# Designing a nanobody against a bacterial transposase

An arginine projects from a helix on the target, a Gammaproteobacteria protein annotated as a transposase or inactivated derivative. Around it lie a second arginine, a short polar loop and some hydrophobic side chains. The binder is a nanobody, numbered sequentially rather than by an antibody scheme.

Target sequence: MDNFKNTDFNALARSQTSIQMKMRLLALAHFQDGKSRTQISQFLKVSRTSVNKWVHVYLTEGLAGLQEKPRTGSTHIY

Starting nanobody: QVQLVESGGGLVQVGGSLRLSCVVSGSIDDDYNVGWYRQAPGKRREMVADIGADGSAYYAGSVKGRFTISRDNAKKTSYLQMNNVKPEDTGVYYCRLDSEPVYWGQGTQVTVSS

Co-folded model of the target and the binder:
Amino acid sequence: MDNFKNTDFNALARSQTSIQMKMRLLALAHFQDGKSRTQISQFLKVSRTSVNKWVHVYLTEGLAGLQEKPRTGSTHIY
Amino acid sequence: QVQLVESGGGLVQVGGSLRLSCVVSGSIDDDYNVGWYRQAPGKRREMVADIGADGSAYYAGSVKGRFTISRDNAKKTSYLQMNNVKPEDTGVYYCRLDSEPVYWGQGTQVTVSS
């Protein structure tokens, strides 16, 4: 039911190798703690628009939606 | 000084409709999200809808297609239109300004009766 409330975003961030994924998960940890997207954008030096996108995407699609997408120029490397 | 006041709560029959309002008073920049949250007895408070200054909106899966969030920036008001309500929609509904600092309203009770 409520994966967001029970998620340990700090533990998830520690398990990631991608700096971008760590940043996104840290933003969600702050949001879970009650921080505003404005406060988070200031803490992390990212745009408020990015924080809002990460929050909405995670709430809609979970961790899968938050993942970095592969860069591809052909179907063979999917 | 900023205050948030919810209104529009009350008793509504299953399948009915109700419109909640959240009015922001005081001086504040309009670059914030307005979130609507609900808390049922014995449960944690959960976000049901959220809307940014640009009108971008999020809905929880349990309410998507039934609830509509909107905002009127000129009136500093957000609305939550609740259609086809279900018993699980019963709870206290709060608005939250996702600003610096964060502001919460006092809540308005919605009770869905069969």
């Amino acid at each position: 039911m409520d994966n967001f409330k029970n998620t340990d975003f700090n533990a998830l961030a520690r398990s990631q190798t991608s700096i971008q994924m760590k940043m996104r998960l840290l933003a969600l940890a702050h949001f879970q703690d009650g921080k505003s997207r404005t406060q988070i954008s200031q803490f992390l030096k990212v745009s408020r628009t990015s924080v809002n996108k990460w929050v909405h995407v995670y709430l809609t699609e979970g961790l899968a939606g938050l993942q970095e997408k592969p860069r591809t120029g052909s179907t063979h490397i999917y | 000084q900023v205050q948030l006041v919810e209104s529009g709560g009350g008793l509504v029959q299953v399948g009915g409709s109700l419109r909640l309002s959240c009015v922001v008073s005081g001086s504040i920049d309009d670059d914030y999200n307005v979130g609507w949250y609900r808390q049922a007895p014995g449960k944690r408070r959960e976000m049901v809808a959220d809307i940014g200054a640009d009108g971008s909106a999020y809905y929880a899966g349990s309410v998507k297609g039934r609830f509509t969030i909107s905002r009127d920036n000129a009136k500093k008001t957000s609305y939550l239109q609740m259609n086809n309500v279900k018993p699980e929609d019963t709870g206290v509904y709060y608005c939250r300004l996702d600003s610096e600092p964060v502001y919460w309203g006092q809540g308005t009770q919605v009770t869905v009766s069969s």

That arginine is target R37. Each variant is compared with the parent sequence, the best design up to that point. All structures and binding outcomes here are predicted, not measured.

## Y to H at position 58

Binder Y58, in CDR2, packs against target H56 and L59. If it becomes H, binding is likely to be far poorer. The variant cannot be placed reliably on the target, perhaps because the smaller, more polar ring covers this patch badly.

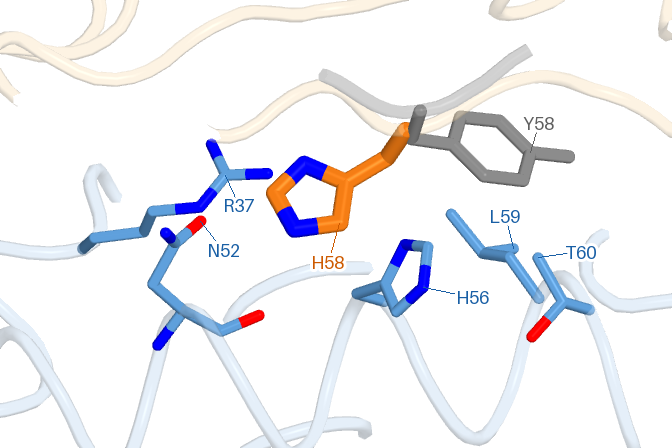
Y to H at position 58 near target R37, N52, H56, L59 and T60, with the old side chain gray, the new orange and the target's residues blue. These views use one predicted model apiece and draw its polar contacts as dashes; the text counts only contacts that most of the models share.

## D to L at position 98

Binder D98, in CDR3, forms salt bridges with target R37 and R48, hydrogen-bonds through backbone atoms and lies against target S36. Under mutation to L, predicted binding is much worse. No dependable pose emerges. Leucine is similar in size but cannot pair with arginine, which probably explains the loss.

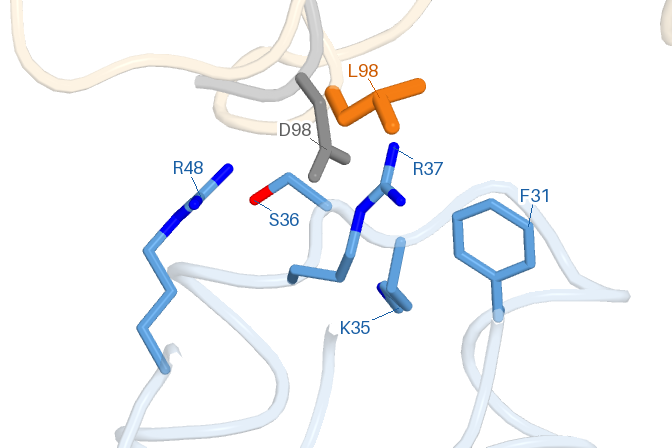
D to L at position 98, laid onto the parent's pose, with target F31, K35, S36, R37 and R48.

## Y to W at position 32

Binder Y32, in CDR1, only grazes target R48. Assuming the binder acquires W here, the complex is expected to be more stable. W32 has no lasting target contact, so it may act by shaping the loop. Binder D50 now packs against target H56 and binder R96 against target F31, though some other contacts lapse. This variant becomes the parent sequence.

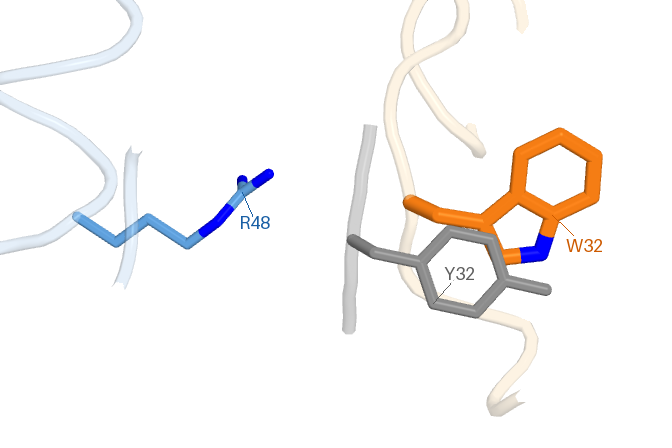
Y to W at position 32, with target R48.

## E to S at position 100

Binder E100, in CDR3, hydrogen-bonds to target S36 and rests on target T38 and Q39. If it becomes S, binding is likely to be poorer. Serine merely brushes these residues and target Q42, and losing a negative charge near a basic site may also cost something. The parent sequence stays.

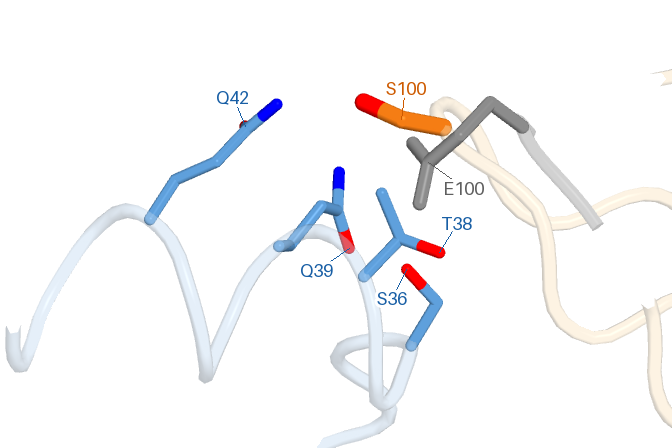
E to S at position 100, with target S36, T38, Q39 and Q42.

## Y to K at position 59

Binder Y59, in CDR2, skims target L59 and T60. With K in its place, predicted binding is worse, and the mutation is dropped. Lysine makes no persistent contact. The contacts explain little, though added positive charge may suit this site poorly.

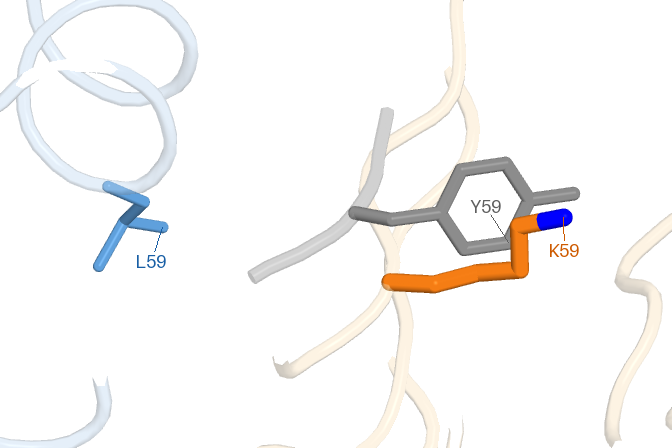
Y to K at position 59, with target L59.

## D to W at position 98

Binder D98 still bridges target R37 and R48. Assuming it mutates to W, the complex is expected to be far less stable. No reliable binding arrangement is found. Like leucine, tryptophan presumably leaves the arginines without their partner, and it adds bulk too.

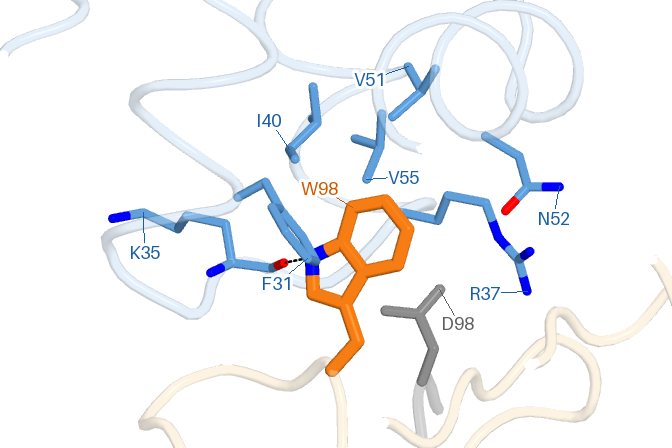
D to W at position 98, with target F31, K35, R37, I40, V51, N52 and V55.

## S to Y at position 99

Binder S99, in CDR3, lightly touches target S36. If it becomes Y, binding is likely to be poorer. Tyrosine adds no real contact, and neighboring D98 loses its salt bridge to target R48, suggesting that the ring disturbs the loop. The parent sequence is kept.

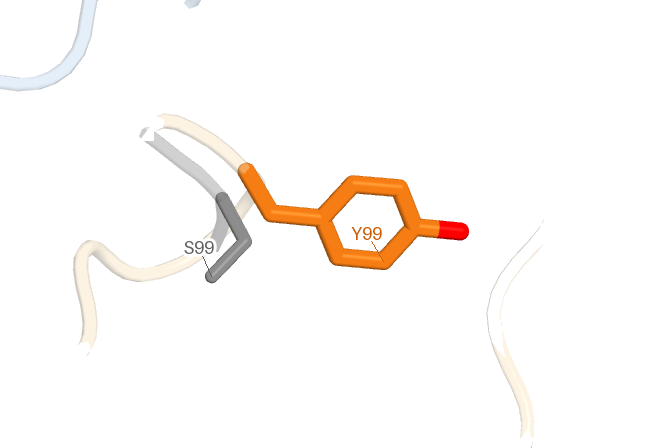
S to Y at position 99, with no target residue close enough to draw.

## Y to V at position 58 and R to F at position 96

Binder Y58 now rests on target H56 and T60. Binder R96, in CDR3, packs against target F31 and hydrogen-bonds to the target K35 backbone, despite the like charge of target R37 nearby. Under both mutations, predicted binding is much worse. The pose becomes uncertain. Losing either the ring or the hydrogen bond could be responsible.

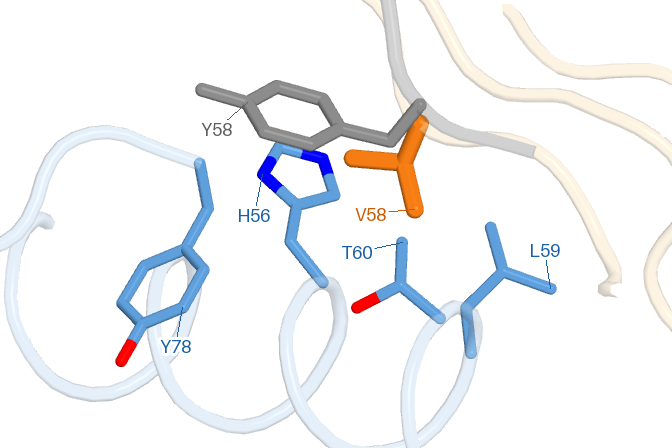
Y to V at position 58, laid onto the parent's pose, with target H56, L59, T60 and Y78.

## E to D at position 100 and P to E at position 101

Binder E100 contacts target S36, T38 and Q39, while binder P101 has no regular partner. Assuming the binder acquires both mutations, the complex is expected to be more stable. D100 makes a backbone hydrogen bond to target S36, and E101 grazes target S36 and Q39. Extra negative charge or a freer loop may help, but this variant cannot separate the mutations. Both enter the parent sequence.

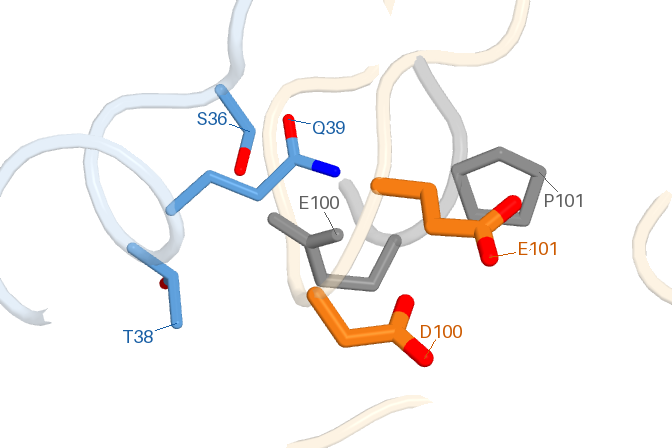
E to D at position 100 and P to E at position 101, with target S36, T38 and Q39.

## N to W at position 33

Binder N33, in CDR1, lies against target R37 and hydrogen-bonds to target R48 and N52. If it becomes W, binding is likely to be far poorer. Tryptophan packs against target R37, N52 and H56, but the hydrogen bonds vanish and binder D98 loses target R48. Added packing apparently cannot replace this polar network.

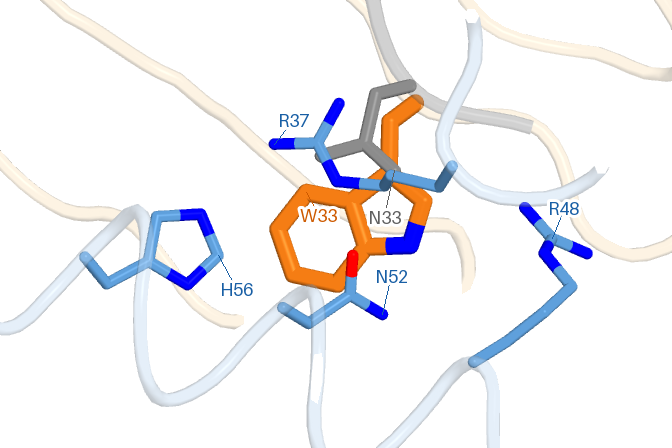
N to W at position 33, with target R37, R48, N52 and H56.

## S to N at position 99

Binder S99 now makes backbone hydrogen bonds with target S36 and T38. Under mutation to N, predicted binding is essentially unaffected. The same bonds persist, so a modest polar side chain seems to fit where tyrosine does not. The parent sequence keeps serine.

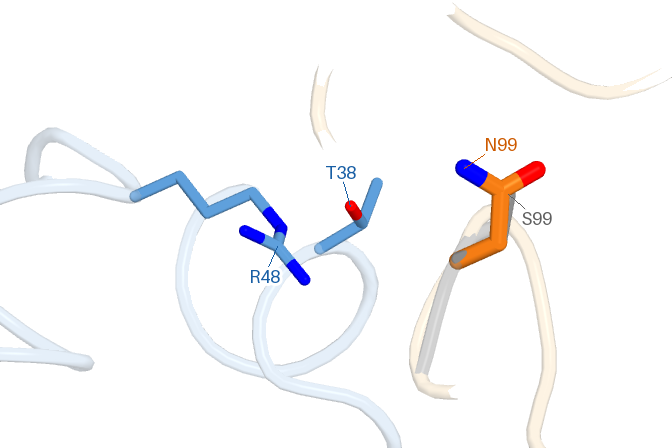
S to N at position 99, with target T38 and R48.

## G to D at position 52

Binder G52, in CDR2, has no stable target contact. Assuming the binder acquires D here, the complex is expected to be more stable. Aspartate hydrogen-bonds to target N52, which binder S56 releases. Binder M47 gains packing against target V55 and binder S62 against target M1, while a few other contacts fade. The new bond and added negative charge plausibly help, and D52 joins the parent sequence.

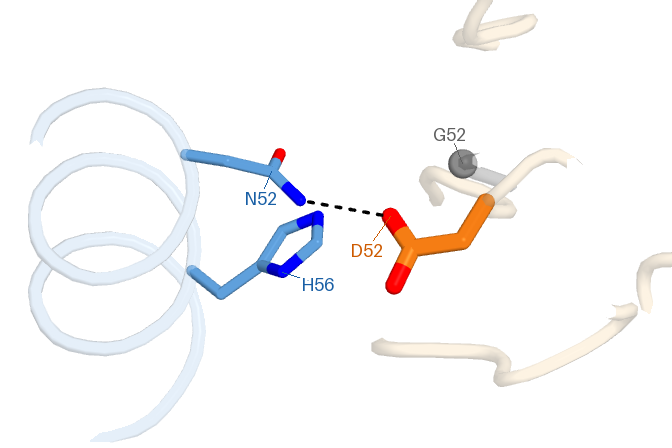
G to D at position 52, with target N52 and H56.

## Y to S at position 59 and D to Q at position 98

Binder Y59 skims target L59 and T60, and binder D98 pairs with both arginines. If both mutations are made, binding is likely to be far poorer. No trustworthy pose results. Glutamine is polar but uncharged, making position 98 the likelier cause, although the serine may contribute.

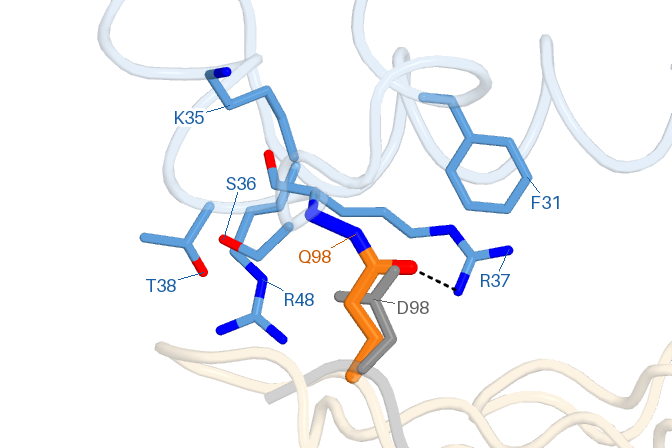
D to Q at position 98, with target F31, K35, S36, R37, T38 and R48.

## A to G at position 57

Binder A57, in CDR2, makes no consistent target contact. With G there, predicted binding is about the same. Glycine also has no partner, so the methyl group seems dispensable. The parent sequence is unchanged.

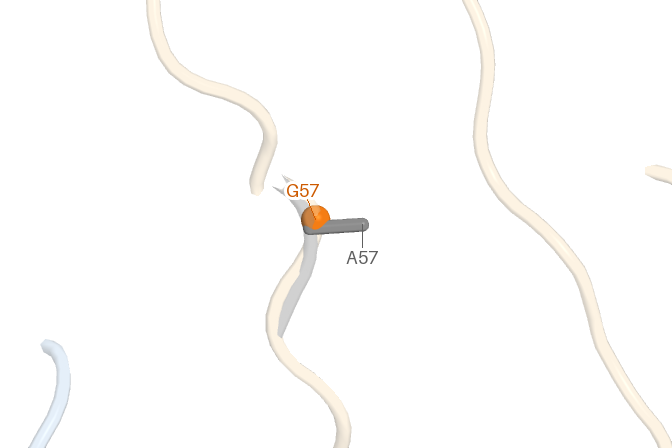
A to G at position 57, with no target residue close enough to draw.

## D to Y at position 50 and E to Y at position 101

Binder D50, in CDR2, forms a salt bridge with target R37 and a hydrogen bond with target H56. Binder E101 brushes target S36 and Q39. Assuming both become Y, the complex is expected to be far less stable. Y50 packs against target F31, V55 and L59, and Y101 against target Q39. Binder D31 shifts to target R37, and binder N33 loses target R48. Removing both acids probably upsets the charge pairing, though neither mutation is isolated.

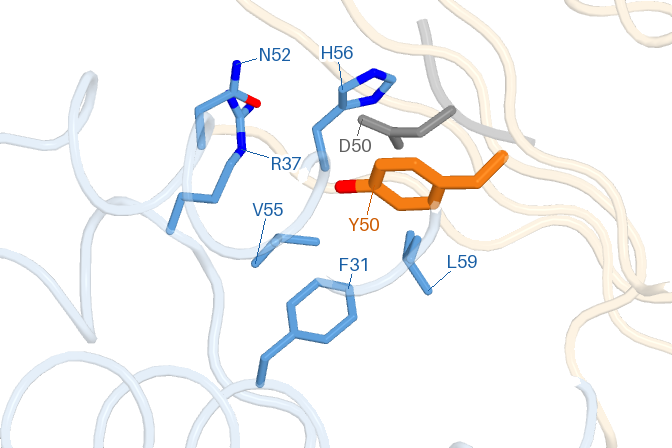
D to Y at position 50, with target F31, R37, N52, V55, H56 and L59.

## S to T at position 56

Binder S56, in CDR2, no longer holds any target residue. If it becomes T, binding is likely to be comparable. Threonine likewise stays unengaged, apparently leaving room for its methyl group. The parent sequence stands.

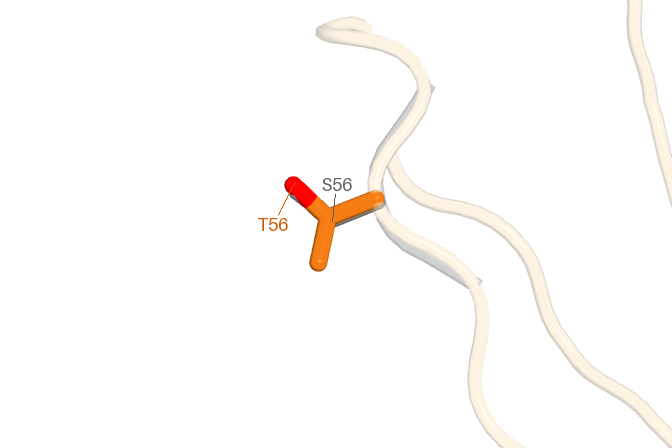
S to T at position 56, with no target residue close enough to draw.

## Y to D at position 59

Binder Y59 remains in light contact with target L59 and T60. Under mutation to D, predicted binding is little changed. Aspartate grazes the same residues. The ring thus seems unnecessary, and lysine's earlier penalty may reflect its charge. The mutation is not adopted.

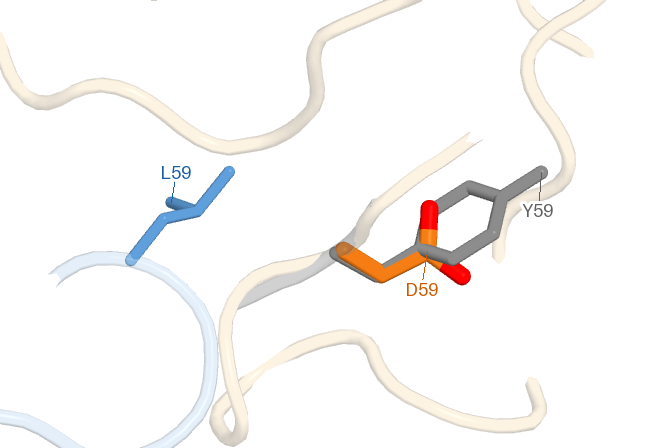
Y to D at position 59, with target L59.

## D to E at position 100

Binder D100 makes a backbone hydrogen bond to target S36. Assuming it reverts to E, the complex is expected to be about as stable as before. The bond survives and either acid seems to serve, hinting that the earlier paired gain owes more to position 101. The parent sequence retains D100.

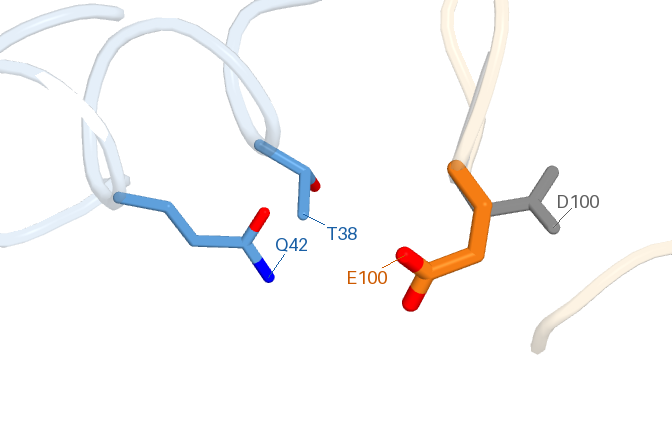
D to E at position 100, with target T38 and Q42.

## D to S at position 31

Binder D31, in CDR1, packs against target R48 and forms a salt bridge with it. If it becomes S, binding is likely to be comparable. A backbone hydrogen bond to that arginine appears instead, and binder D98 may supply enough countercharge. The parent sequence keeps D31.

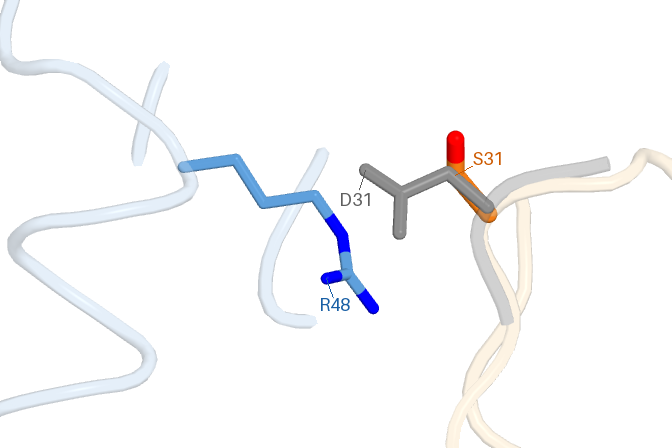
D to S at position 31, with target R48.

## The best design and what the target wants

The best design carries Y to W at position 32, G to D at 52, E to D at 100 and P to E at 101. Its interface is modelled with confidence, and its predicted binding is far better than the starting nanobody's.

Final sequence: QVQLVESGGGLVQVGGSLRLSCVVSGSIDDDWNVGWYRQAPGKRREMVADIDADGSAYYAGSVKGRFTISRDNAKKTSYLQMNNVKPEDTGVYYCRLDSDEVYWGQGTQVTVSS

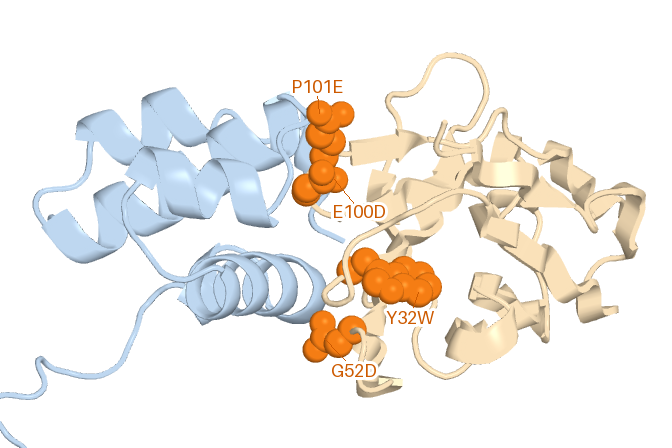
The final complex, with the target pale blue, the binder pale orange and side chains that differ from the start as orange spheres.

The predictions favor an acidic, polar center facing target R37 and R48. Binder D98 pairs with both, D50 links target R37 and H56, and a compact N33 hydrogen-bonds to target R48 and N52. Binder D52 adds another bond to target N52.

Around this center, they favor tyrosine at binder position 58 against target H56 and T60, tryptophan at 32, a small polar residue at 99, and acids at 100 and 101. Binder M47 and R96 pack against target F31, though neither is tested alone. Binder positions 31, 56, 57 and 59 tolerate some change.

The predictions argue against removing the charge at binder position 98, shrinking the ring at 58, shortening 100 to serine, placing lysine at 59, or putting large aromatics at 33 or 99, or at 50 and 101 together.